Target, ribonuclease P protein component from Chloroflexota: MKRKYRLSEKEQFQRVRREGRSWSNRLAVLCAQRNDLGHNRYGFAVSRRIGKAVVRNRVKRLLREAIRLRHDTIKPGWDLVFIARGPIRTATFQMVDDAVVELLQRASLLYKNEDTRTDTD

Starting binder: QQGLYGISTEDEVLDYFARALNQRSIKSFKENTKEEAIKQLFDFYEETVEYLKEKGYPVDFEDFYEFFLDMMEFAIEEYEEENQ

All structures and outcomes here were predicted by computer, and none was checked at the bench.

## Variant 1

The binder's asparagine 22 went to tyrosine, and glutamates 66 and 73 to tryptophan. Asn22 had hydrogen-bonded to the target's Arg17, Glu66 had paired with its Arg49, and Glu73 had rested against its Ser47 and Arg49. Computed binding fell sharply, leaving no reliable placement. Large aromatics probably suited these polar contacts poorly.

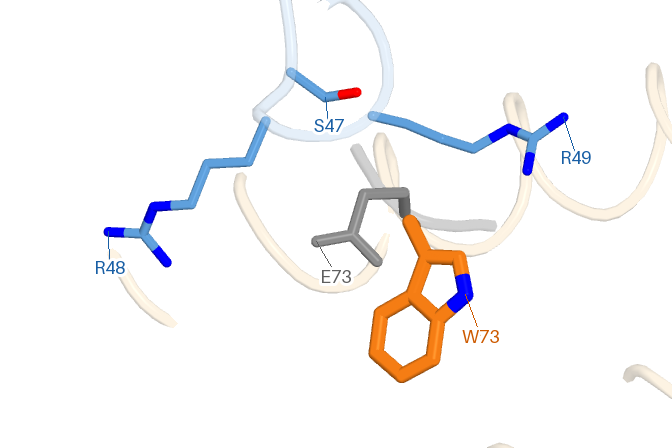
Glutamate 73 to tryptophan, overlaid on the earlier pose near Ser47, Arg48 and Arg49, with the old side chain gray, the new orange and target residues blue. The close-ups each come from a single predicted structure, whose polar contacts are dashed; the text follows the consensus of the predictions, so the two can differ.

## Variant 2

Leucine 14 became glutamate, aspartate 63 threonine, aspartate 70 lysine and glutamate 82 aspartate. The original aspartates had formed salt bridges to the target's Arg85 and Arg49, respectively; the others only grazed it. Computed binding dropped steeply, and the pose was uncertain. Lys70 plausibly faced repulsion from those arginines.

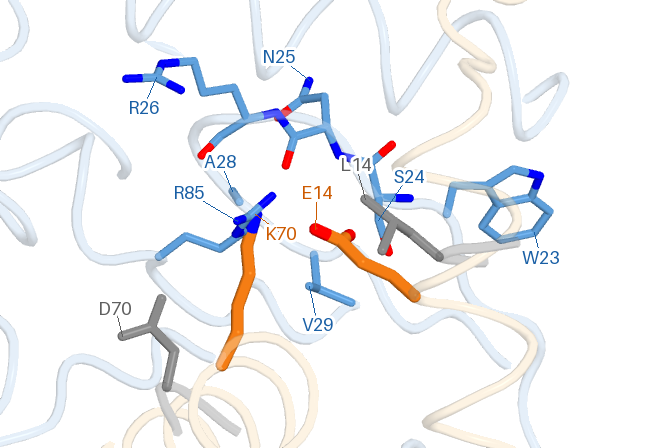
Aspartate 70 to lysine and leucine 14 to glutamate, overlaid on the earlier pose near target Ser24, Val29 and Arg85.

## Variant 3

Arginine 19, near the target's Arg21, changed to histidine. Isoleucine 26, against its Gln14, Arg17 and Arg18, became aspartate, and phenylalanine 67, against its Ser24, Val29 and Arg85, became leucine.

Computed binding held about level, so the starting design stayed. His19 hydrogen-bonded to the target's Gly20 backbone and Asp26 paired with its Arg18, perhaps offsetting Leu67's reduced packing.

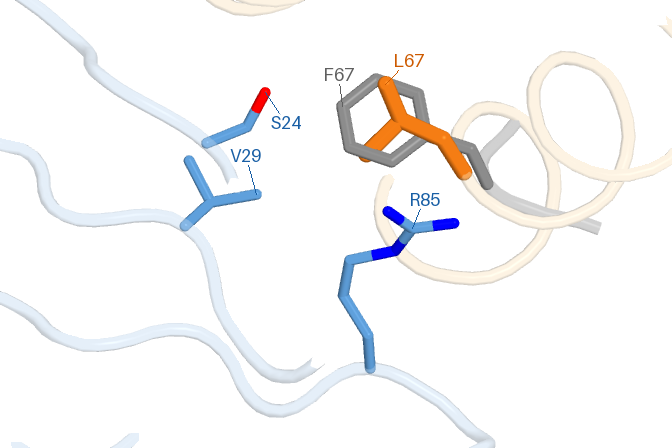
Phenylalanine 67 to leucine beside target Ser24, Val29 and Arg85.

## Variant 4

Aspartate 70 went to asparagine, glutamate 78 to aspartate and glutamate 82 to threonine. Besides its salt bridge, Asp70 had hydrogen-bonded to the target's Gly86 backbone; Glu78 had engaged its Gln14 and Arg17. Computed binding went far down, with no trustworthy pose. Losing the charge at 70 or reach at 78 could have been responsible.

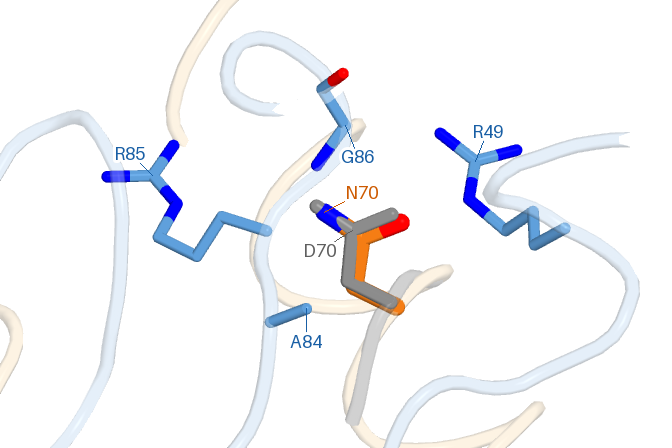
Aspartate 70 to asparagine, overlaid on the earlier pose near target Arg49, Arg85 and Gly86.

## Variant 5

Asparagine 22 became aspartate and glutamate 66 proline, altering partners of the target's Arg17 and Arg49. The result was a large fall in computed binding and no dependable pose. Proline cannot form a salt bridge and may have distorted the third helix.

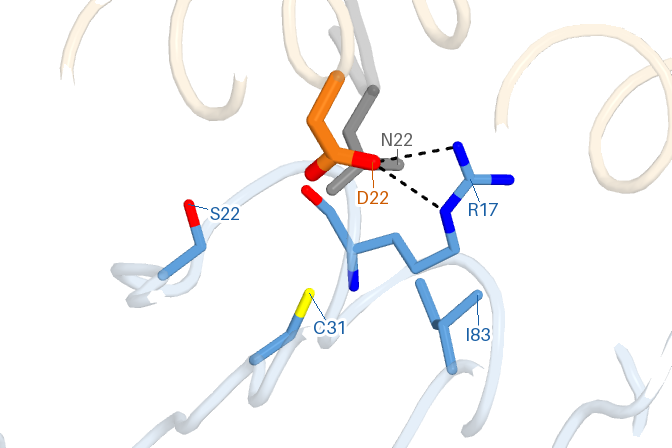
Asparagine 22 to aspartate near target Arg17 and Ser22.

## Variant 6

Serine 25, hydrogen-bonded to the target's Arg17, changed to aspartate, and neighboring isoleucine 26 to tyrosine. Computed binding went down. Asp25 paired with Arg17, but Tyr26 packed only against the target's Arg18, and the binder's Gln23 lost hold of that arginine. The ring may have fitted awkwardly.

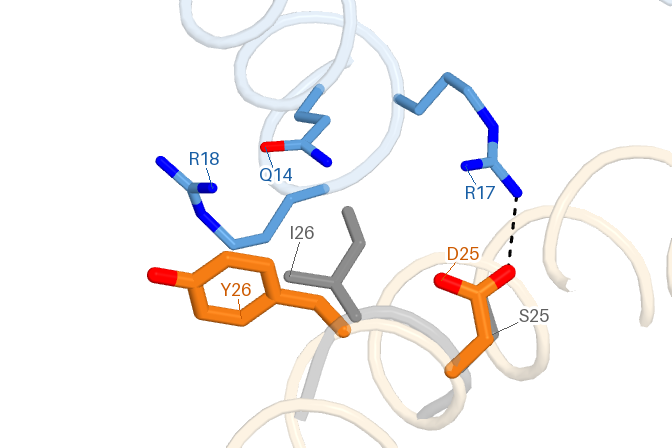
Isoleucine 26 to tyrosine and serine 25 to aspartate beside target Gln14, Arg17 and Arg18.

## Variant 7

Aspartate 15 became tyrosine, aspartate 63 alanine, aspartate 70 asparagine and glutamate 78 arginine. These acids had paired with the target's Arg106, Arg85, Arg49 and Arg17, respectively. Computed binding plunged, and no convincing complex emerged. Removing so much negative charge opposite a basic surface was the likely cause.

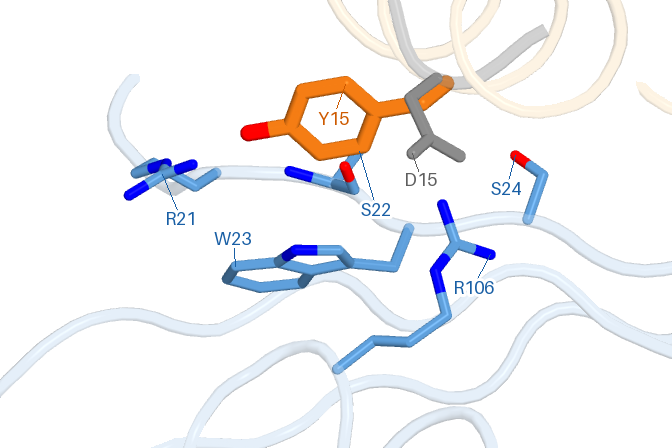
Aspartate 15 to tyrosine, overlaid on the earlier pose near target Trp23, Ser24 and Arg106.

## Variant 8

Glutamine 23 went to leucine and isoleucine 26 to histidine, both having touched the target's Arg18. Aspartate 63 became glutamate and glutamate 78 threonine, changing partners of its Arg85 and Arg17.

Computed binding declined steeply. His26 still met Arg18, but the other new side chains hardly reached their partners. Glu63 kept the charge without the salt bridge, suggesting that length mattered too.

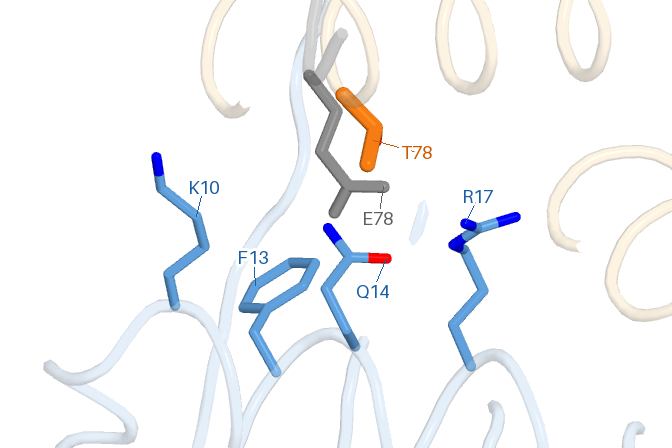
Glutamate 78 to threonine near target Phe13, Gln14 and Arg17.

## Variant 9

Leucine 14, at the fringe near the target's Ser24, became threonine. Asparagine 22, on its Arg17, became aspartate, and phenylalanine 67, on its Val29, glutamine.

Computed binding fell a long way, although Thr14 and Gln67 hydrogen-bonded to Ser24 and Asp22 paired with Arg17. Packing on the target's Val29 and Ile83 disappeared, but it had in variant 3 too, so the contacts left the drop unexplained.

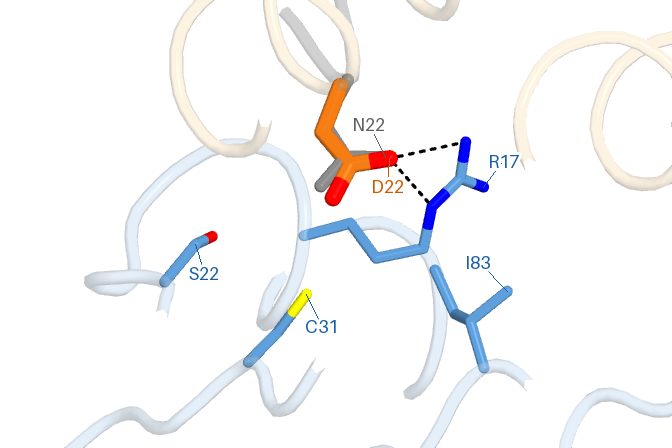
Asparagine 22 to aspartate beside target Arg17, Ser22 and Ile83.

## Variant 10

Glutamate 54, on the second helix without lasting target contact, changed to lysine. Glutamate 73, against the target's Ser47 and Arg49, changed to glutamine.

Computed binding went up, and both edits were carried forward into the best design so far. Gln73 kept the same neighbors and Lys54 found no steady partner, so the contacts offered no explanation.

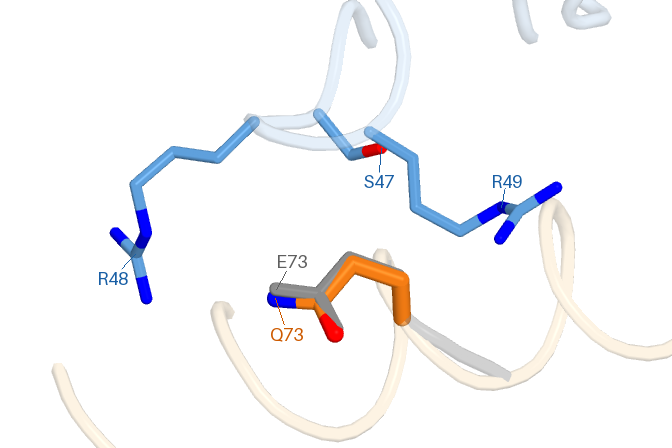
Glutamate 73 to glutamine beside target Ser47, Arg48 and Arg49.

## Variant 11

Arginine 19 became glutamate and isoleucine 26 valine. Arg19 had hydrogen-bonded to the target's Gly20 backbone near its Arg21, while Ile26 had covered its Gln14, Arg17 and Arg18.

Computed binding dropped heavily. Glu19 gained a salt bridge to Arg21, while Val26 lost Gln14 and the binder's Gln23 lost its hydrogen bond to Arg18. None of this clearly accounted for so large a fall.

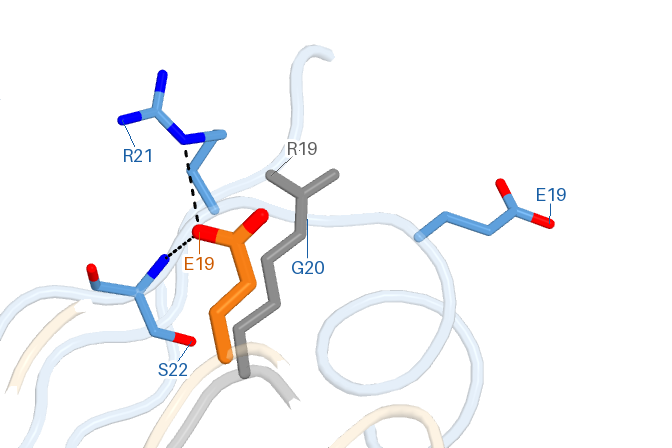
Arginine 19 to glutamate beside target Gly20, Arg21 and Ser22.

## Variant 12

Asparagine 22 went to aspartate, aspartate 70 to serine and glutamate 77 to tyrosine. They had held the target's Arg17, Arg49 and Arg48, respectively. Down went computed binding, by a wide margin and without a credible pose. Stripping both acids from the target's Arg48–Arg49 loop region probably contributed.

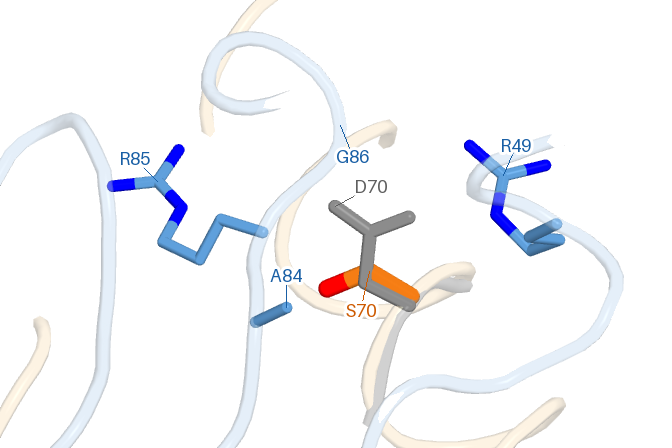
Aspartate 70 to serine, overlaid on the earlier pose near target Arg49, Arg85 and Gly86.

## Variant 13

Tyrosine 65, without steady target contact, became lysine. Glutamine 73, on the target's Ser47 and Arg49, returned to glutamate, and phenylalanine 74, on its Arg17 and Ala45, became tyrosine.

Computed binding was essentially unchanged, and variant 10 remained the best design so far. Glu73 added a salt bridge to the target's Arg48, while Tyr74 kept the same packing, apparently accommodating its hydroxyl.

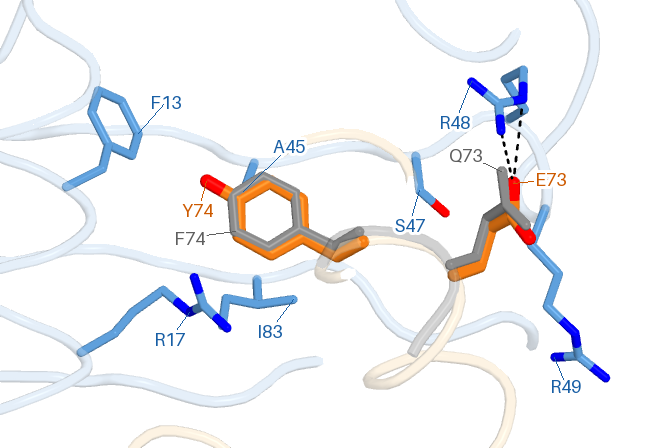
Phenylalanine 74 to tyrosine and glutamine 73 to glutamate near target Arg17, Ala45 and Arg48.

## Variant 14

Aspartate 70, between the target's Arg49 and Arg85, changed to glutamate, and phenylalanine 74, on its Arg17 and Ala45, to tyrosine.

Computed binding sank far lower. Glu70 paired with Arg85 instead of Arg49, and Tyr74 left Arg17 to hydrogen-bond with the target's backbone. Since variant 13 had tolerated Tyr74, the longer acid, or the combination, was the likelier cause.

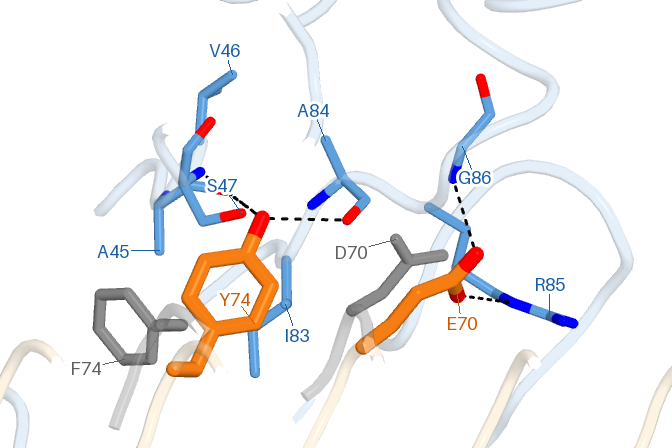
Phenylalanine 74 to tyrosine and aspartate 70 to glutamate near target Ala45, Ser47 and Arg85.

## Variant 15

Isoleucine 26 became valine, glutamate 78 glutamine and glutamate 82 methionine. All had touched the target's Gln14, with Glu78 also bridging to its Arg17 and Glu82 lying against its Lys10.

Computed binding rose, making this the best design so far. Val26 and Gln78 packed against Arg17, Met82 against Lys10 and Gln14, and the binder's Phe74 reached the target's Ile83. Better nonpolar packing may have outweighed the lost salt bridge, though no edit was isolated.

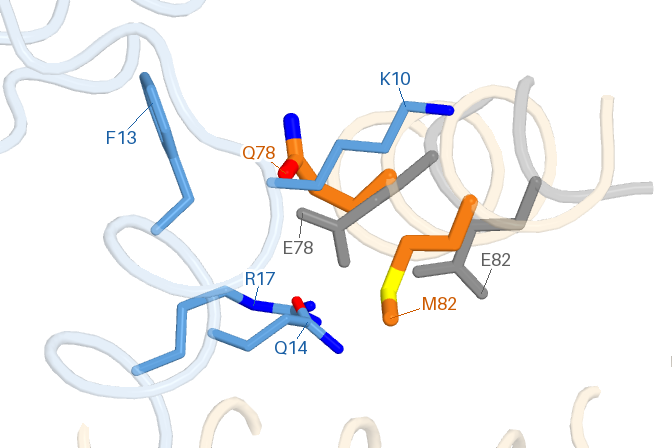
Glutamate 78 to glutamine and glutamate 82 to methionine near target Lys10, Gln14 and Arg17.

## Variant 16

Aspartate 11, near the target's Glu102, went to glutamate, and glutamate 81, on its Lys10, to leucine. Leucines 14 and 21, with little or no target contact, became phenylalanine.

Computed binding went up, and all these edits were kept. Glu11 formed a salt bridge with the target's Arg106, Leu81 packed on its Glu9 and Lys10, and the binder's Phe74 met the target's Phe13. These additions plausibly helped, while the new phenylalanines added no direct contacts.

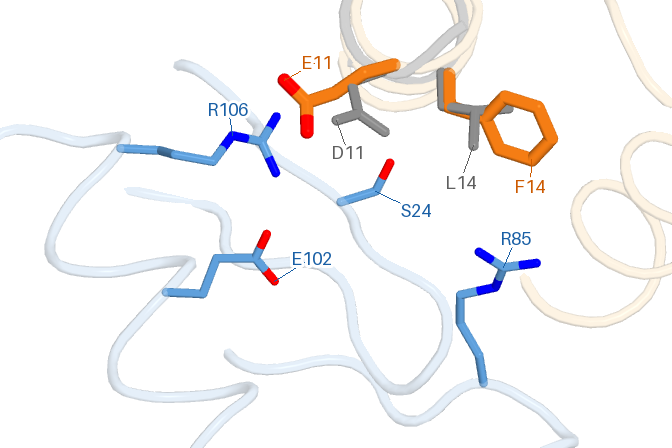
Aspartate 11 to glutamate and leucine 14 to phenylalanine near target Ser24, Arg85, Glu102 and Arg106.

Variant 16 was the best overall, combining the edits of variants 10, 15 and 16, with a confidently modelled interface and computed binding far above the start.

Final binder: QQGLYGISTEEEVFDYFARAFNQRSVKSFKENTKEEAIKQLFDFYEETVEYLKKKGYPVDFEDFYEFFLDMMQFAIEQYELMNQ

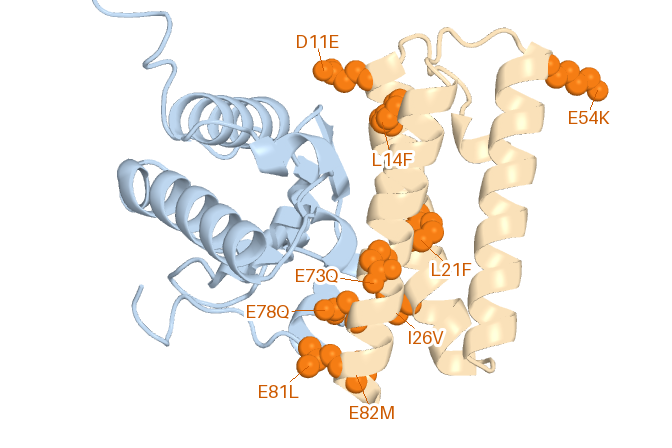
The final complex, with the target pale blue, the binder pale orange and side chains differing from the start as orange spheres.

## What the predictions favor

The predictions favored a binder whose first and third helices set acids against the target's arginines: Glu11 and Asp15 at Arg106, Asp63 at Arg85, Glu66 and Asp70 at Arg49, and Glu77 and Glu80 at Arg48. Between these, the binder's Phe67, Met71 and Phe74 covered the target's Val29, Ile83, Ala45 and Phe13.

Around the target's first helix, the preferred combination was uncharged: polar Asn22, Ser25 and Gln78, compact Val26, and nonpolar Leu81 and Met82 along the target's Lys10.

The changes to avoid were replacements of the binder's Asn22, Asp63, Glu66 or Asp70. Every variant containing one lost much computed binding, even with charge preserved, although other edits always came along. Extra salt bridges alone were no guarantee of a predicted gain.